# Side-chain swaps in an antibody Fv against EMBRYO DEFECTIVE 1674-like

A site that mixes exposed strands with charged loops asks a binder to cover hydrophobic side chains while satisfying the polar groups between them. The target here was the Solanoideae protein EMBRYO DEFECTIVE 1674-like, possibly one domain of it. All structures were modelled, and every binding outcome was a prediction from those models, not a measurement.

Target: MAEANSFTLSSSFLKQVYLYDWWLIKADIGDGSKRLGVGGFTAKERPDGRVFHSTTIAKRRDTTTLVTVDGITILLSGFINRCRTLQNGFSSEVLKLF

Starting Fv: VH: QVQLQESGPGLVKPSETLSLTCTVSGGSKILFFNYWGWIRQPPGKGLEWIGSIYSSGRTSYNPSLKSRVTISVDTSKNQFSLKMNSMTAADTAVYYCARIEEFYFRSSSGFSTSYLEYWGQGTLVTVSS VL: QSALTQPPSVSGAPGQRVAISCTGSSANIGGGNAVHWYQQLPRTAPKLLIYGNNKRPSGVPDRFSGSQSGTSASLVITGLQPEDEADYFCQSDDSRDYSIVFGTGTKVTVL

Modelled complex:
């Protein structure tokens, strides 16, 4: 039913998402493997925006622009949240890439 | 294992300000990584979310309480705090602190939802003259 | 921010099955926001029971299961035990104002 596919519909409605105070996540591609994704807040300031998490990043167009495998363009604002990225199980070595 | 403990006065006079602290233990640099919340429960009643804070200082508040609530974090002490102004008898409740986690499906992009992974014991706050 | 609606009480004999409904709206459960469940034993803090609609944290017995459909969710307890006598709360997010929203609570009585 439509509600059972609500997360997919959410990504279908969002072609471009701005993320603030963003961090890395381990995302799946539907086969149980874990790949790189991102999370972050969808609003810069108040009122506090919802948290958004992506599926796997397909490519990085430039230093602030990512494209997910489900076709969403993510626009990153500001520096990576190092603490939250480490909490998600990434090493400090991965942080050097961002 | 993460542990949370509320502390503060059990009795507050009407119109005064409640000040509660949650002390977090059981891990290194705990407050760098997490999302923390305050919830209350009037005796015999349901649960009400008061507000939340990320380690960065970003806050979210229940709209019905927002005008009189301030949540803050002190990462050096592994503590976060609640201040609630203009207390009335209706604010008598057990106050809980909690660690919040975010749920998301990893196979698709989308908005996350919050859940309360670990809770403190709770502290009863009575508002009485 | 409307609470999610739950029945005030449900009851069952030991070994039986009980189900607890959690009814929301398009602004929360119906908007694709996952549902989480908490068990609150008498005079204790709530404890996470189910998250992400149907996932059990470590230590929660598999007789507890959750599901979501449309604007509603359900918690099912099979093989009801005396220690399951508690209050149960569902919880989700409100898509409009980003609030954490709790259900009205259900008291489970074991006969």

Binder residues are marked HC (heavy chain) or LC (light chain) and numbered sequentially along each chain; unmarked residues are the target's. Each design was compared with the working design, the best so far.

## Design 1

HC S109D + LC Y98E gave a much worse predicted binder, with no reliable pose. In CDR-H3, HC Ser109 had hydrogen-bonded to Asp70 and the Thr55 backbone, while LC Tyr98 in CDR-L3 had rested against Asp48, Gly49 and Arg50. Both swaps put carboxylates where target aspartates could repel them.

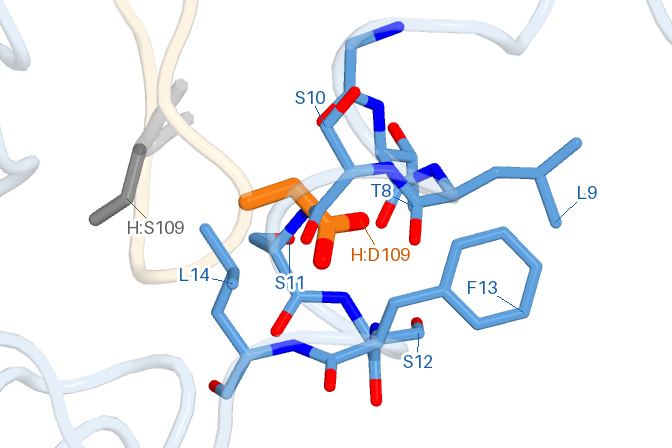
HC S109D overlaid on the earlier pose near Ser11 and Leu14, with the old side chain gray, the new orange and target residues blue. The close-ups each come from a single predicted structure, whose polar contacts are dashed; the description keeps to bonds found in a majority of the models.

## Design 2

With HC R58V + E101P + S107T, the Fv was predicted to bind far more loosely, and its placement was uncertain. Valine could not reproduce the salt bridge from HC Arg58, in CDR-H2, to Asp21, or its hydrogen bonds to the Ala43 and Lys44 backbone. The other positions had made little contact, though proline may have distorted CDR-H3.

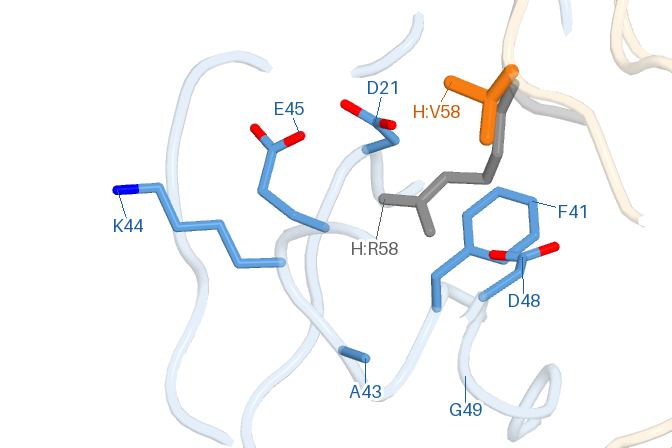
HC R58V overlaid on the earlier pose near Asp21, Phe41 and Lys44.

## Design 3

The HC S107G + G110R + E117Q variant was a weaker predicted binder. HC Arg110 kept glycine's backbone hydrogen bond with His53, but HC Ser112 lost its bond to His53 and HC Tyr104 left Ile25. A new salt bridge between HC Arg106 and Asp28 apparently did not compensate.

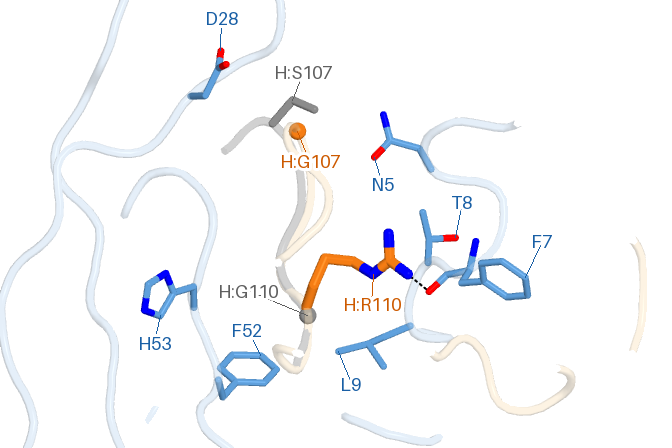
HC G110R + S107G near Asp28, Phe52 and His53.

## Design 4

HC S108K + LC A34S favored modelled binding and became the working design. HC Lys108, like the serine, only grazed His53, Thr55 and Asp70, and LC position 34 stayed out of contact. HC Phe33 gained packing on Arg84 while HC Ser112 lost a backbone bond to Arg50, leaving the improvement without a clear explanation.

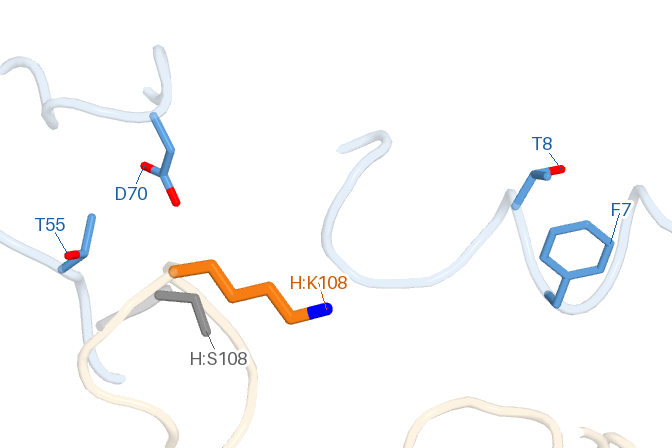
HC S108K near Thr55 and Asp70.

## Design 5

HC G110Q + S112A produced a far worse predicted binder. HC Ala112 lacked serine's hydrogen bond to His53 but held Val51 and regained the backbone bond to Arg50. HC Gln110 still paired with the His53 backbone, and HC Tyr104 traded Ile25 packing for a bond to His53. These modest changes did not explain so large a loss.

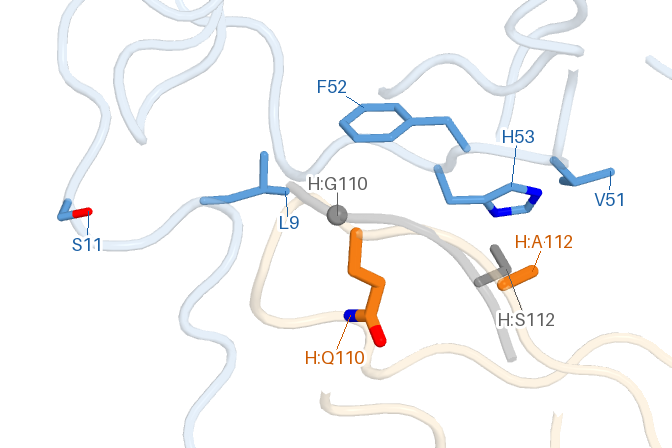
HC S112A + G110Q beside Val51, Phe52 and His53.

## Design 6

Carrying HC Y54P + LC G30H, the Fv was expected to bind much more loosely. Proline removed the packing of HC Tyr54 on Phe41 and may also have strained the CDR-H2 backbone. LC position 30 made no stable contact with either side chain.

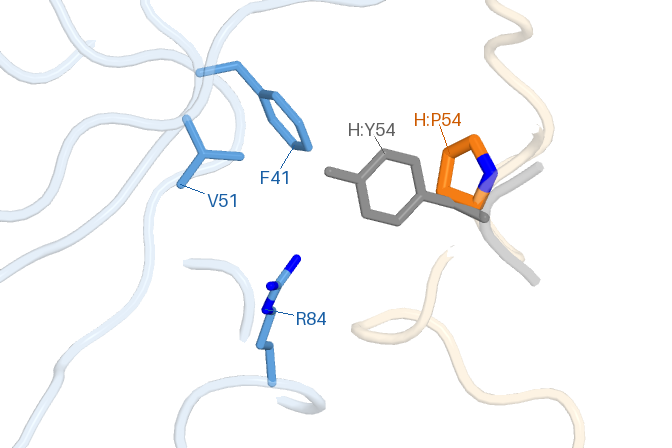
HC Y54P near Phe41 and Arg84.

## Design 7

The HC R106Y + S109I variant was predicted to be far weaker and had no dependable pose. HC Arg106 had contacted Ala27 and Thr55. Isoleucine at HC 109 removed the hydroxyl suited to Asp70 and added branched bulk beside Phe52 and Ser54, a plausible mismatch.

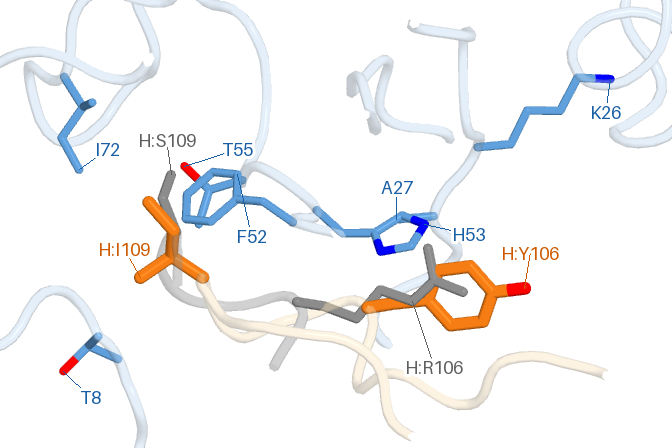
HC S109I + R106Y near Ala27, Phe52 and Thr55.

## Design 8

HC R58F + R106Q + LC Y98F disfavored predicted binding. HC Phe58 lay against Arg46, whereas the arginine had covered Phe41. HC Gln106 added a backbone bond with Asp28, and LC Phe98 spread across Pro47 to Arg50. Leaving Phe41 may have outweighed these gains.

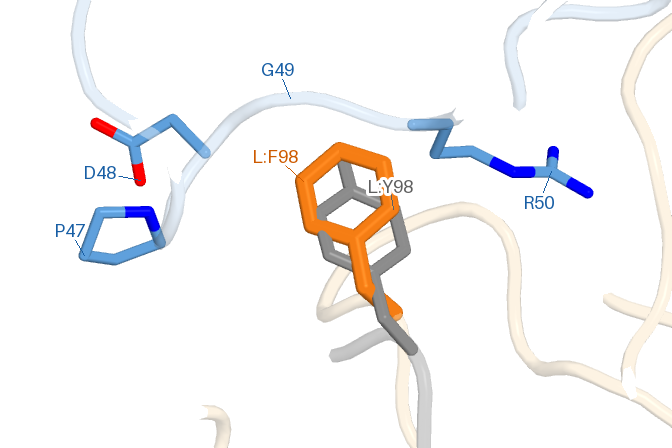
LC Y98F against Pro47, Asp48, Gly49 and Arg50.

## Design 9

HC G110M + F111V + LC S26L yielded a much worse modelled binder. The ring of HC Phe111 had spanned Thr42, Arg50 and Phe52, whereas valine reached only Arg50, probably leaving that surface underfilled. HC Met110 retained its backbone bond, LC Leu26 brushed Leu9, and LC Asp93 gained a salt bridge with Arg50.

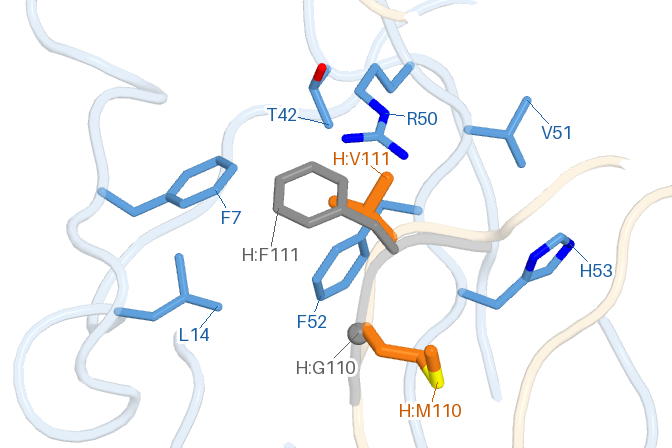
HC F111V + G110M near Thr42, Arg50 and Phe52.

## Design 10

With HC F32G + S112A + LC D97L, predicted binding was tighter, and all three swaps were carried forward. The CDR-H1 residue HC Phe32 had only skimmed Cys83, and LC position 97 made no lasting contact. HC Ala112 again exchanged the His53 bond for a backbone bond to Arg50. Its tolerance here suggested that HC Gln110 had been the liability in design 5.

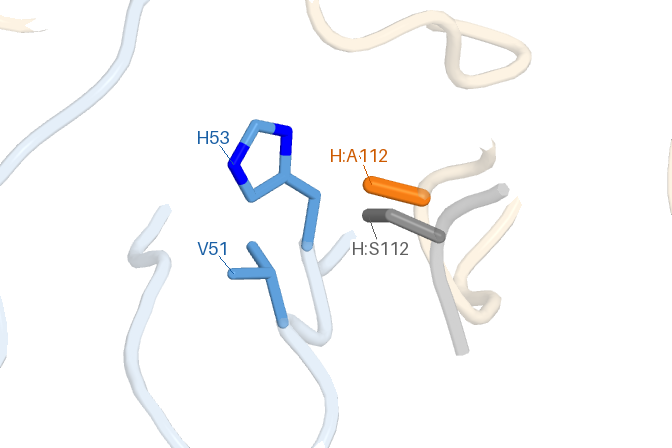
HC S112A beside Val51 and His53.

## Design 11

The HC F33R + Y54V + K108Q + LC Y98H variant was a weaker predicted binder. HC Arg33 lost Gln87 and lay against the like-charged Arg84, HC Val54 left Phe41, and LC His98 merely grazed Asp48. HC position 108 remained peripheral. The pose shifted and HC Arg58 lost its salt bridge, so no single cause stood out.

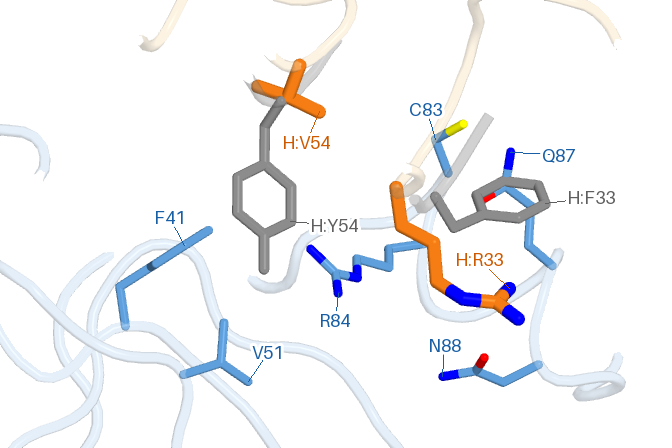
HC F33R + Y54V near Phe41, Arg84 and Gln87.

## Design 12

HC F33G + Y104S + R106P + S107G favored predicted binding and became the working design. HC Gly33 replaced ring packing with a backbone bond to Arg84, and HC Ser104 gave up Ile25 but hydrogen-bonded to His53. HC Pro106 kept contact with Asp28 while removing a positive charge near Lys34, and HC Gly107 switched its backbone bond from Thr55 to Asp28. Smaller side chains may have allowed a closer fit, since HC Tyr35 now reached Phe41 and HC Glu102 reached His53.

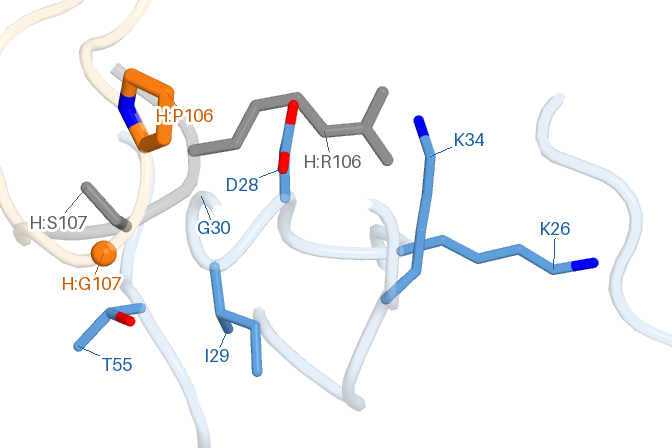
HC R106P + S107G near Asp28, Lys34 and Thr55.

## Design 13

HC G32Y + Y54R + R58A + LC N33Q gave a worse predicted binder. HC Ala58 surrendered the Asp21 salt bridge and the hold on Ala43 and Lys44. HC Arg54 put like charge beside Arg84, where tyrosine had hydrogen-bonded, and LC Gln33 lost asparagine's bond to Arg50. New HC Tyr32 contacts with Cys83 and Gln87 evidently fell short.

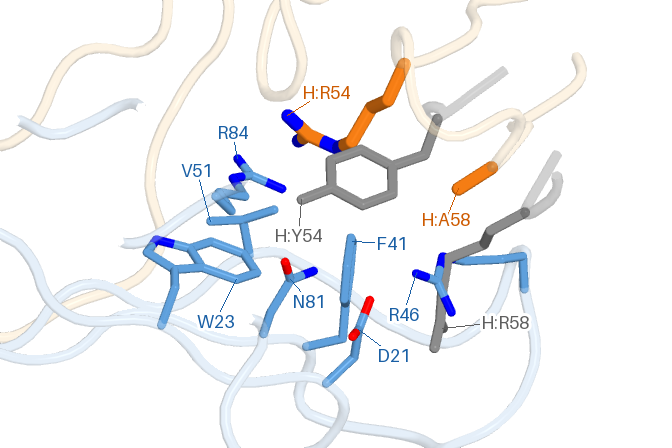
HC R58A + Y54R near Asp21, Phe41 and Arg84.

## Design 14

With HC Y35F + Y54F + G107F + S109V, modelled binding was far looser. The phenylalanines added packing: HC 35 on Val51, HC 54 on Asp21 and Trp23, and HC 107 on Ile29 and Gly30. However, hydrogen bonds to Arg84, Asp28 and His53 disappeared, as did those from HC 109 to Thr55 and Asp70. Nonpolar contact seemed a poor substitute.

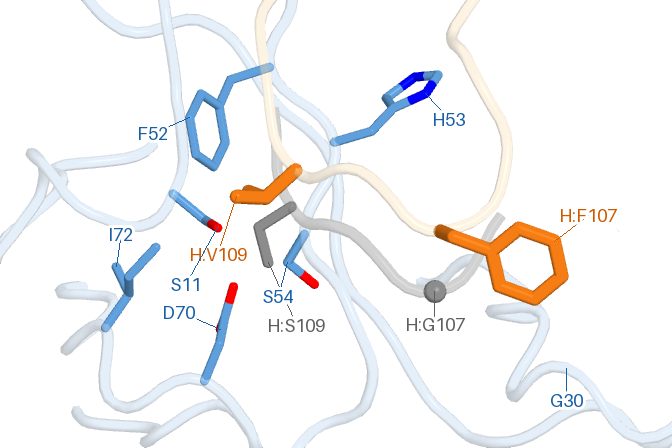
HC S109V + G107F near Gly30, Phe52 and Asp70.

## Design 15

The HC Y54I + P106A variant was predicted to bind about as well as the working design, which was retained. HC Ala106 preserved packing on Asp28. HC Ile54 made only glancing contact with Phe41 and Arg84, and HC Arg58 lost its Asp21 salt bridge, suggesting that neither the tyrosine nor that bridge was essential.

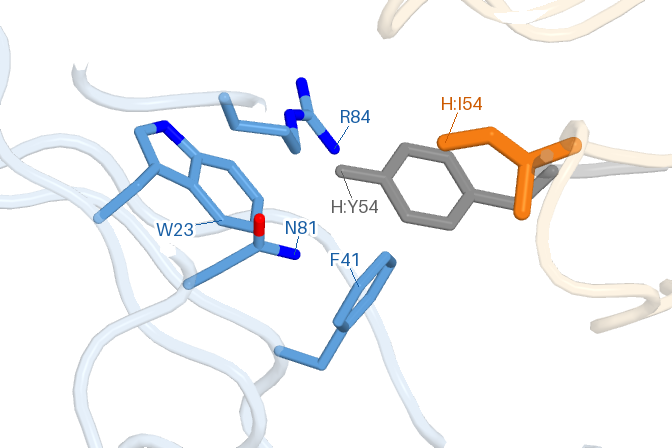
HC Y54I near Phe41 and Arg84.

## Design 16

HC G32Y + R58S + E102F + G107E strongly disfavored predicted binding, and no convincing pose emerged. The swaps removed the HC Arg58 side chain and the HC Glu102 carboxylate that had engaged Arg84 and His53. HC Glu107 may also have been repelled by Asp28.

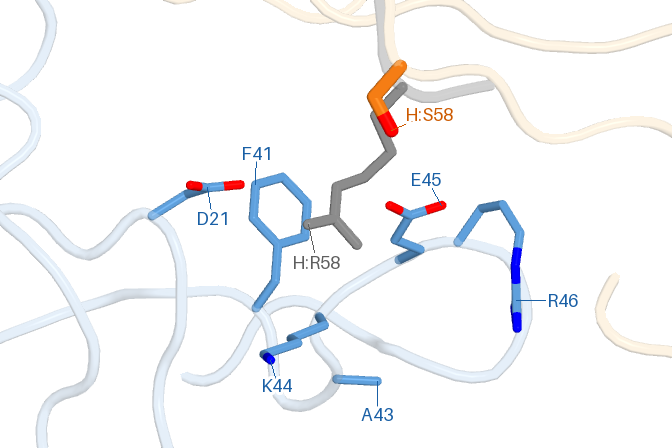
HC R58S overlaid on the earlier pose near Asp21, Phe41 and Lys44.

## What the predictions favor

Design 12 was best overall, with a confidently modelled interface and far better predicted binding than the start. It carried HC F32G + F33G + Y104S + R106P + S107G + S108K + S112A and LC A34S + D97L.

Final Fv: VH: QVQLQESGPGLVKPSETLSLTCTVSGGSKILGGNYWGWIRQPPGKGLEWIGSIYSSGRTSYNPSLKSRVTISVDTSKNQFSLKMNSMTAADTAVYYCARIEEFSFPGKSGFATSYLEYWGQGTLVTVSS VL: QSALTQPPSVSGAPGQRVAISCTGSSANIGGGNSVHWYQQLPRTAPKLLIYGNNKRPSGVPDRFSGSQSGTSASLVITGLQPEDEADYFCQSDDSRLYSIVFGTGTKVTVL

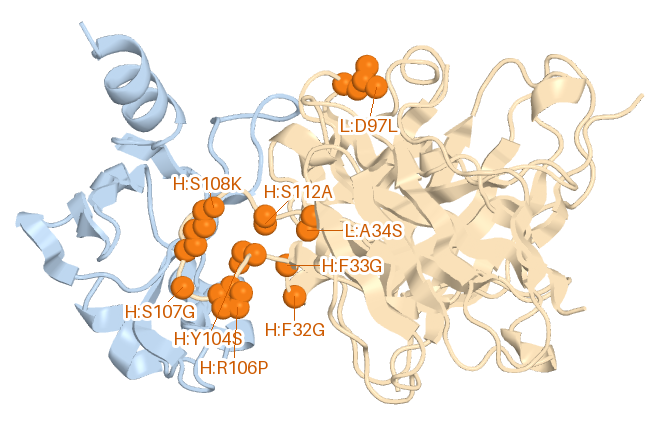
The final complex, with the target pale blue, the binder pale orange and side chains changed from the start as orange spheres.

Because swaps always came in groups, individual preferences remained inferences. The predictions favored CDR-H3 pairing its backbone with the Val51 to His53 strand, with glycine at HC 110, a small residue at HC 112, an aromatic ring at HC 111 against Phe52, and serine at HC 109 for Thr55 and Asp70. Around this core, they favored arginine at HC 58 along Phe41 and the Ala43 to Arg46 loop, a carboxylate at HC 102 for Arg84, and hydrogen bonds from LC Asn33 and LC Ser95 to Arg50, with LC Tyr98 against Asp48. Compact residues suited HC 32, 33, 104, 106 and 107.

The changes to avoid were those accompanying predicted losses: bulk at HC 110, acidic or branched nonpolar residues at HC 109, proline at HC 54, loss of the HC 58 arginine or HC 111 ring, and like charges near Arg84 or the target's aspartates.